Biochemist: Which surface of the target does the binder cover?

Structural biologist: A mostly helical face of ClpS, the Sinorhizobium adapter for the ATP-dependent Clp protease, where hydrophobic side chains lie among charged ones. Every structure and every effect on binding here is a computational prediction, not a measurement.

Biochemist: The target sequence is: MSDNDAAAKPKIKTKPKLERPRLYKVMLVNDDYTPREFVVMVLKAVFHMSEETGYRVMMTAHKLGTSVVVVCARDIAESKAKEATELGKEAGFPLLFTTEPEE

And the starting 86-residue minibinder is: SIREMERELKRLIRELRRLYREMKQNGIDPDILEDVRAMIRRLARRAKRATSERDIRQLISMAEAYIRLYRALLRLQRRRQRRRRR

Predicted starting complex, target first:
């Protein structure tokens, strides 16, 4: 449909579509207990980062408190954040990845 | 005892090496595999130098954490392989 107003004279109840895709950031939250190399390994395994990129993201979180890991669709962001956080939890670390809207 | 703790640590390091081989067999990314191998080597070197009960206990705790991580990575890899086949 090229134009909703132009295409429809009849009253069709369509769901309002916010066609701006609502993107979400996955955030790495700094903590003082998870070893740096562990954080980098999780970033490589879950988010497919290179060693260099993973180290940079980890160091940004260390310096600023949080770091943006990826921006993607909500379902993917939430799934990846949960997966990465669970890896830390399974190993006994307080590693935390959260999600928030990009705006 | 220290002897029991040293035997436990050696057993955990053997399990880590077994997990490394399983990860390699399951197609874990070579960059990740190198990180795993390097960590195991570092742990083994520290195990040889450890002289106190506290140091050995700390190394056991580290080994156990990495065993759990590597098992979780293997589970993740197997899930990815199932999705790829579908």
């Amino acid at each position: 449909m090229s134009d909703n107003d132009a295409a429809a004279k009849p009253k069709i109840k369509t769901k309002p579509k916010l066609e701006r895709p609502r993107l979400y950031k996955v955030m790495l939250v700094n903590d003082d207990y998870t070893p740096r190399e562990f954080v980098v390994m999780v970033l490589k395994a879950v988010f497919h980062m290179s060693e260099e990129t993973g180290y940079r993201v980890m160091m940004t979180a260390h310096k600023l408190g949080t770091s943006v890991v990826v921006v993607c669709a909500r379902d993917i962001a939430e799934s990846k954040a949960k997966e990465a956080t669970e890896l830390g939890k399974e190993a006994g670390f307080p590693l935390l990845f959260t999600t928030e809207p990009e705006e | 005892s220290i002897r029991e703790m040293e035997r436990e640590l050696k057993r955990l390091i053997r399990e880590l090496r077994r997990l490394y081989r399983e990860m390699k067999q399951n197609g874990i990314d070579p960059d990740i595999l190198e990180d795993v191998r390097a960590m195991i080597r570092r742990l083994a070197r520290r195990a040889k130098r450890a002289t106190s009960e506290r140091d050995i206990r700390q190394l056991i705790s580290m080994a156990e954490a990495y065993i759990r991580l590597y098992r979780a990575l293997l589970r993740l890899q197997r899930r990815r392989q199932r999705r790829r086949r579908r």

The first step swaps I32->M and R68->L in the binder. Is that variant a stronger binder?

Structural biologist: No, it's predicted to be weaker. I32 in helix 2 rests on the target's A45, while R68 in helix 3 hydrogen-bonds to the target backbone at E90 and A91. Leucine's side chain can't make those bonds, but the variant has no reliable placement, so the cause is uncertain.

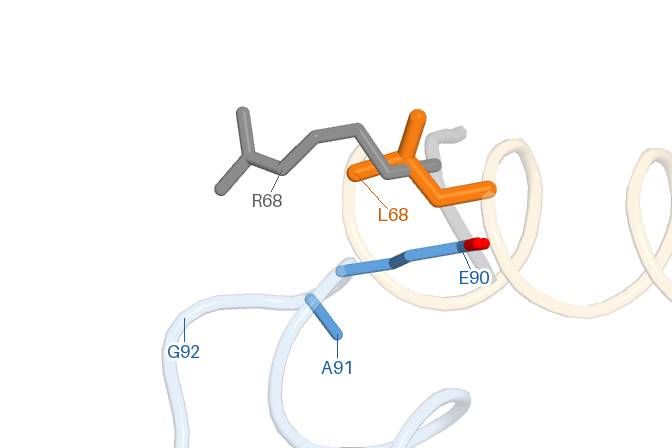
R68->L near target E90, A91 and G92, with the old side chain gray, the new one orange and target residues blue. Dashes in these pictures mark polar contacts in a single prediction; only those that persist from model to model count as bonds in the text.

Biochemist: Weaker or stronger: the starting binder with M39->I and L73->Q?

Structural biologist: Much weaker in the prediction, with no dependable docking. M39 has no consistent partner, but L73 lies against the target's L87. A polar amide may suit that greasy spot poorly.

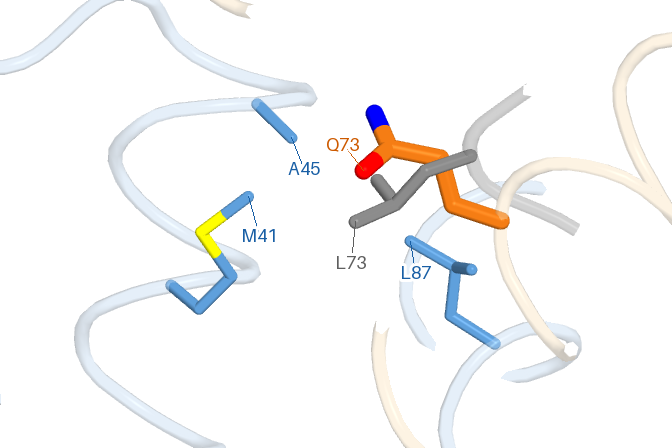
L73->Q with target M41, A45 and L87.

Biochemist: Is the Y66->V, L69->N variant worse at binding than the start?

Structural biologist: Yes, far worse as modelled, and its position is unresolved. Y66 only grazes the target's E37 and F38, whereas L69 nestles against F38 and L87. I suspect asparagine is costly between those hydrophobic residues, though valine could contribute.

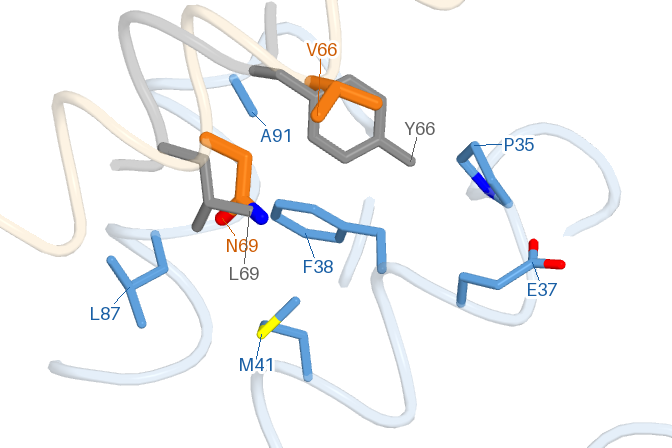
L69->N and Y66->V with target P35, E37, F38, M41, L87 and A91.

Biochemist: Do V36->Y and A72->N make a stronger binder?

Structural biologist: No, a much weaker one is predicted, without a trustworthy pose. V36 brushes the target's M41, and A72 its L87 and E90. Both replacements are larger and might crowd the interface.

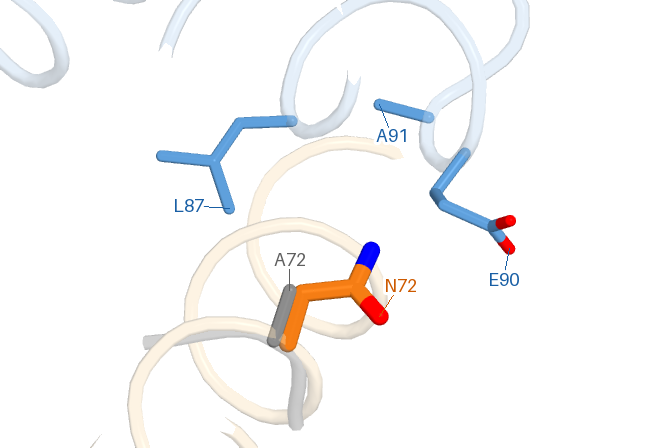
A72->N beside target L87, E90 and A91.

Biochemist: Weaker or stronger with D35->A and A72->G?

Structural biologist: Much stronger, by prediction, making this the best design so far. Alanine gives up D35's salt bridge to the target's K44, but also removes a negative charge near its E51. G72 still skims target L87, while binder Y66 and L76 gain packing against target F38 and L87, respectively. Less repulsion or a closer fit could explain it; the swaps aren't separated.

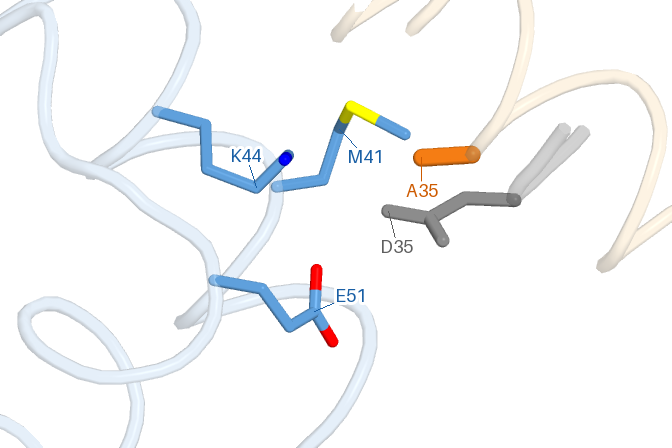
D35->A with target M41, K44 and E51.

Biochemist: Add I32->V and Y70->F. Is that worse at binding than the best design so far?

Structural biologist: No, it's computed to be better, and both swaps stay. V32 keeps isoleucine's contacts with the target's K44 and A45, and F70 loses tyrosine's faint touch on its M41. Binder A35 and M39 now settle against M41, so helix 2 may sit more snugly.

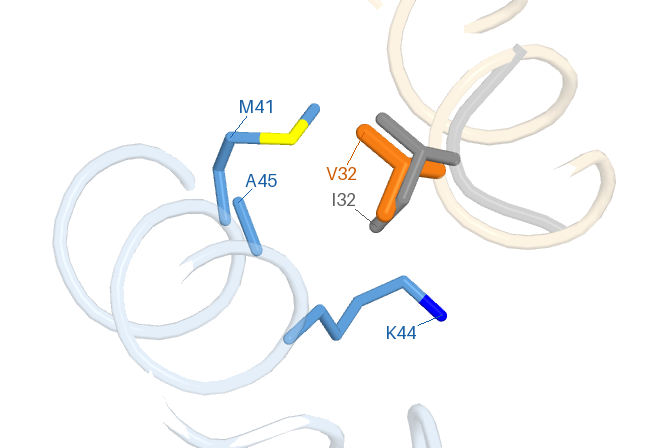
I32->V with target M41, K44 and A45.

Biochemist: Is it a stronger binder with M39->E and R68->F on top?

Structural biologist: Yes, it's predicted stronger, and becomes the best design so far. F68 lies against the target's E90 and A91, as arginine did. E39 retains contact with target M41, though its charge sits unfavorably near E37. Binder D29 and D31 also reach the target's H48, D31 with a hydrogen bond. Neither swap can take sole credit.

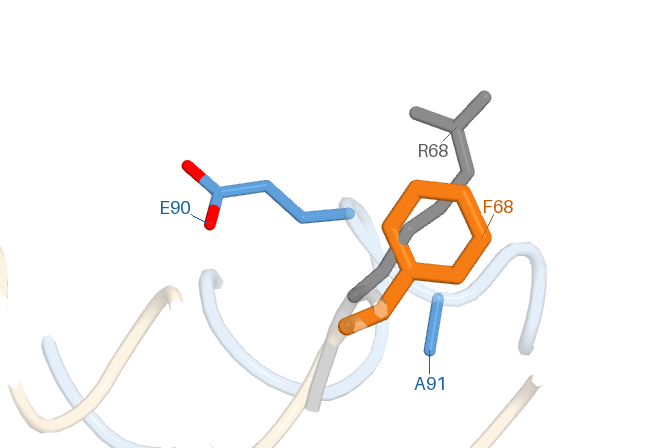
R68->F against target E90 and A91.

Biochemist: Weaker or stronger: that design with Y66->W and L73->I?

Structural biologist: Neither, in the model, so they aren't kept. Tryptophan preserves tyrosine's packing on the target's F38 and M41 and adds E37. I73 meets target A45, as leucine now does. The contacts with target H48 disappear, perhaps offsetting the added packing.

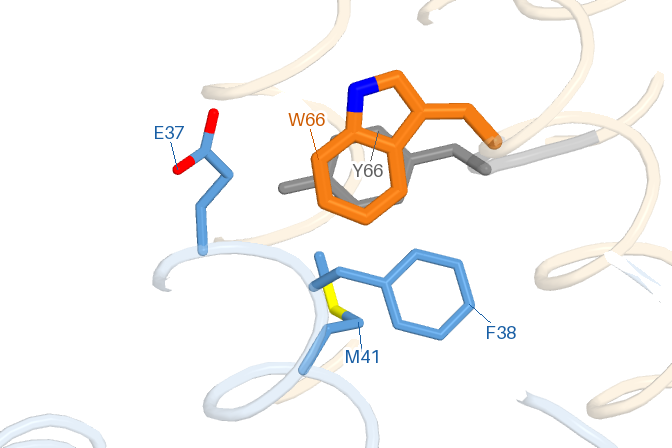
Y66->W with target E37, F38 and M41.

Biochemist: Is the D31->Q, L76->W variant worse at binding than the best design so far?

Structural biologist: No, they're predicted to be comparable, and nothing changes. Q31 hydrogen-bonds to the backbone of the target's H48, a residue aspartate also bonds to. W76 trades leucine's target partners, E83 and L87, for K82, E83 and E86. It looks like an even exchange.

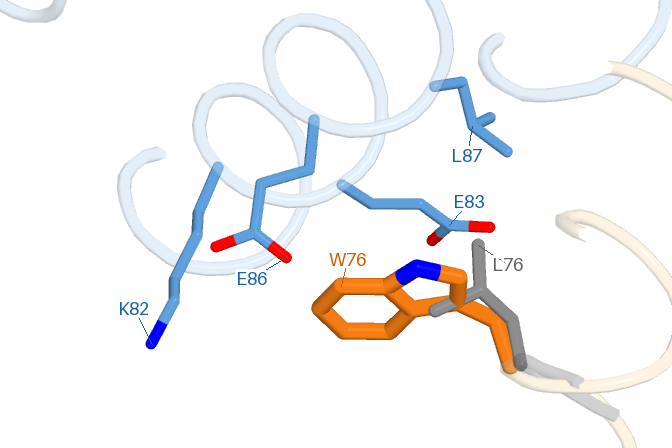
L76->W with target K82, E83, E86 and L87.

Biochemist: Is the M62->F, Y66->W variant a stronger binder?

Structural biologist: No, it's modelled as weaker. M62 fits against the target's P35, E37 and F38, but phenylalanine only skims P35. W66 behaves as before, and the hold on target H48 goes again. Since W66 was tolerated earlier, I suspect the rigid ring at 62 fits less well than flexible methionine.

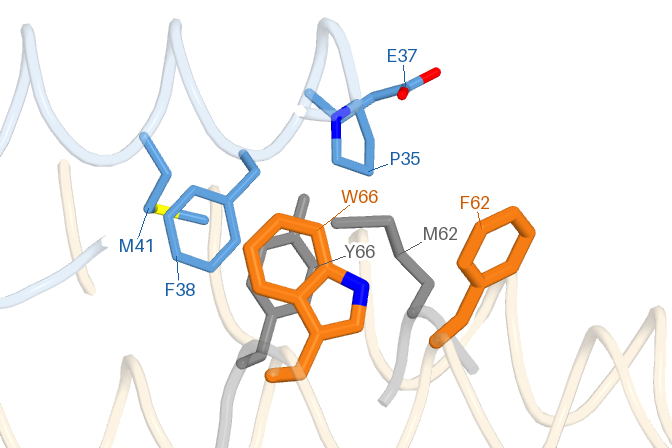
Y66->W and M62->F with target P35, E37, F38 and M41.

Biochemist: Weaker or stronger with R42->K and Y66->W?

Structural biologist: Neither; predicted binding is about level, so the best design so far stands. Lysine doesn't maintain R42's salt bridge to the target's E37, and target H48 is released. W66 again covers target E37, F38 and M41, which may compensate.

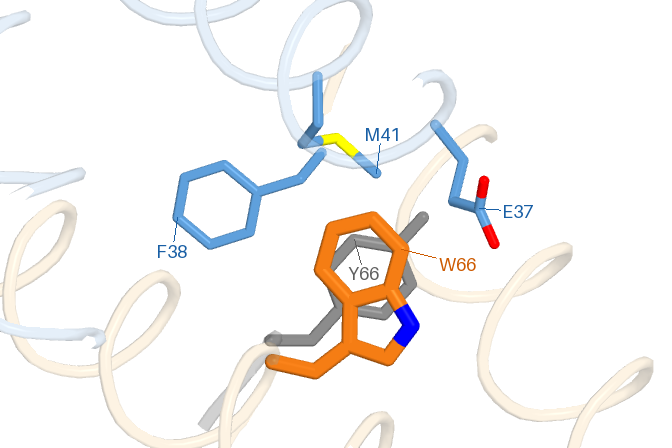
Y66->W beside target E37, F38 and M41.

Biochemist: Do F68->L and R80->Y make binding worse?

Structural biologist: No, it's computed to be similar, and they aren't adopted. L68 keeps the target's A91 but loses E90. Y80 replaces a salt bridge to target E83 with a hydrogen bond, and removes a positive charge near target K80. Those effects may cancel.

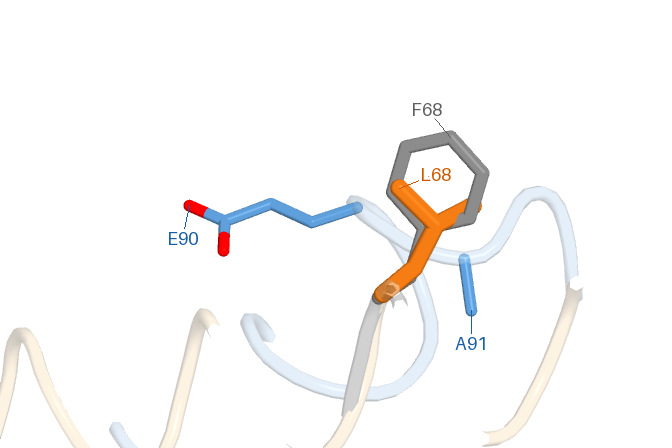
F68->L with target E90 and A91.

Biochemist: Is the R42->K, L73->I variant a stronger binder?

Structural biologist: No, it's predicted to be far weaker. K42 loses the bridge to the target's E37, I73 keeps its A45 and adds L87, and the H48 contacts go. Each swap was tolerated alongside W66, which may have cushioned them, but the contacts don't explain so large a drop.

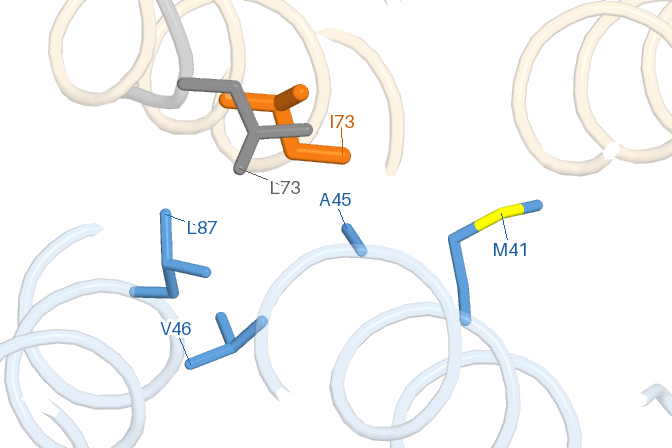
L73->I with target M41, A45, V46 and L87.

Biochemist: Weaker or stronger with E39->M and L76->Y?

Structural biologist: Much weaker as computed, with no convincing docked arrangement. E39 had rested on the target's M41, and L76 on its E83 and L87. Earlier designs carried M39, and tryptophan was tolerated at 76, so neither swap is an obvious culprit.

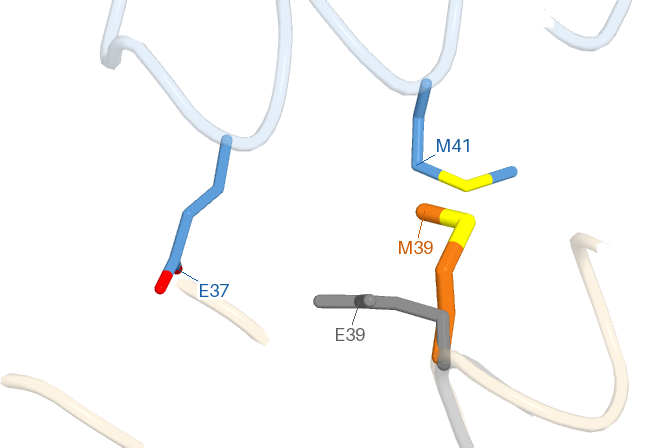
E39->M near target E37 and M41, with the variant laid onto the earlier design's pose.

Biochemist: Is the D31->N, V36->G variant worse at binding than the best design so far?

Structural biologist: Yes, predicted worse. N31 leaves the target's H48 for backbone hydrogen bonds with its K44 and M49. G36, like valine, hardly meets target M41. Binder R46 loses its bridge to target E37, and M62 its contact with F38. Glycine may loosen helix 2, though either swap could shift the binder.

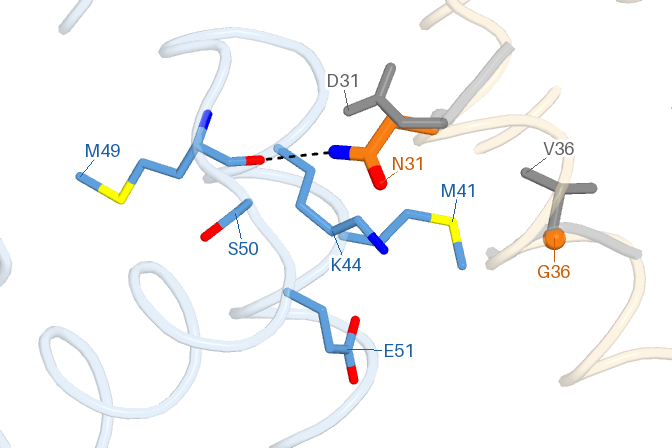
D31->N and V36->G with target M41, K44, M49, S50 and E51, the old binder laid onto the new pose.

Biochemist: Do A35->P and Y66->P give a stronger binder?

Structural biologist: No, a far weaker one is expected. Position 35 keeps only a trace of its contact with the target's K44, while 66 loses F38 and scarcely reaches M41. Proline lacks the backbone NH for helical hydrogen bonding, so both helices probably suffer.

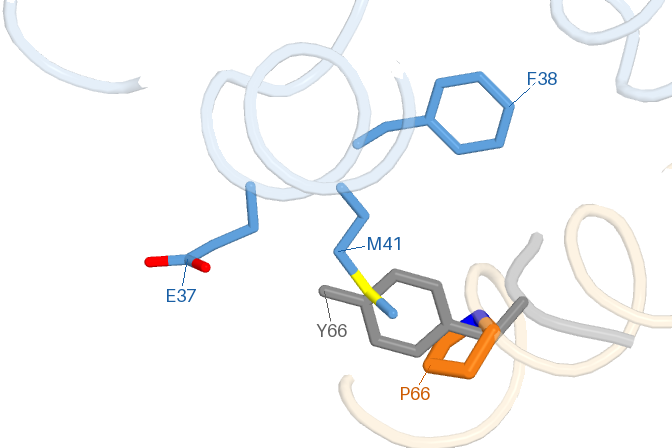
Y66->P with target E37, F38 and M41.

Biochemist: Which design is best overall?

Structural biologist: The one carrying I32->V, D35->A, M39->E, R68->F, Y70->F and A72->G. It has a confidently modelled interface and is predicted to bind far better than the start.

Its sequence is: SIREMERELKRLIRELRRLYREMKQNGIDPDVLEAVRAEIRRLARRAKRATSERDIRQLISMAEAYIFLFRGLLRLQRRRQRRRRR

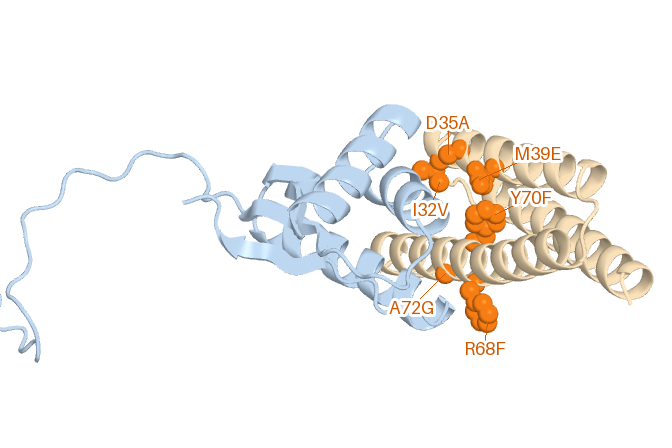
The whole final complex, target pale blue and binder pale orange, with side chains that differ from the start as orange spheres.

Biochemist: So what does this target want from a binder?

Structural biologist: The predictions favor a hydrophobic center on helix 3: leucine at 69 against the target's F38, V42 and L87, methionine at 62 over its P35, E37 and F38, and tyrosine or tryptophan at 66 on its F38 and M41. Binder F68 covers target E90 and A91, L73 meets A45, and L76 meets E83 and L87. Small residues seem to suit binder positions 32, 35 and 72.

Around the rim, binder R42 and R46 pair with target E37, R75 with E90 and R80 with E83, while D31 bonds to H48. Some of these links appear replaceable.

The predictions discourage polar amides at binder positions 69 and 73, added bulk at 36 and 72, phenylalanine at 62, glycine at 36, helical prolines, and K42 together with I73. Every swap comes paired with another, so advice on any single position remains an inference.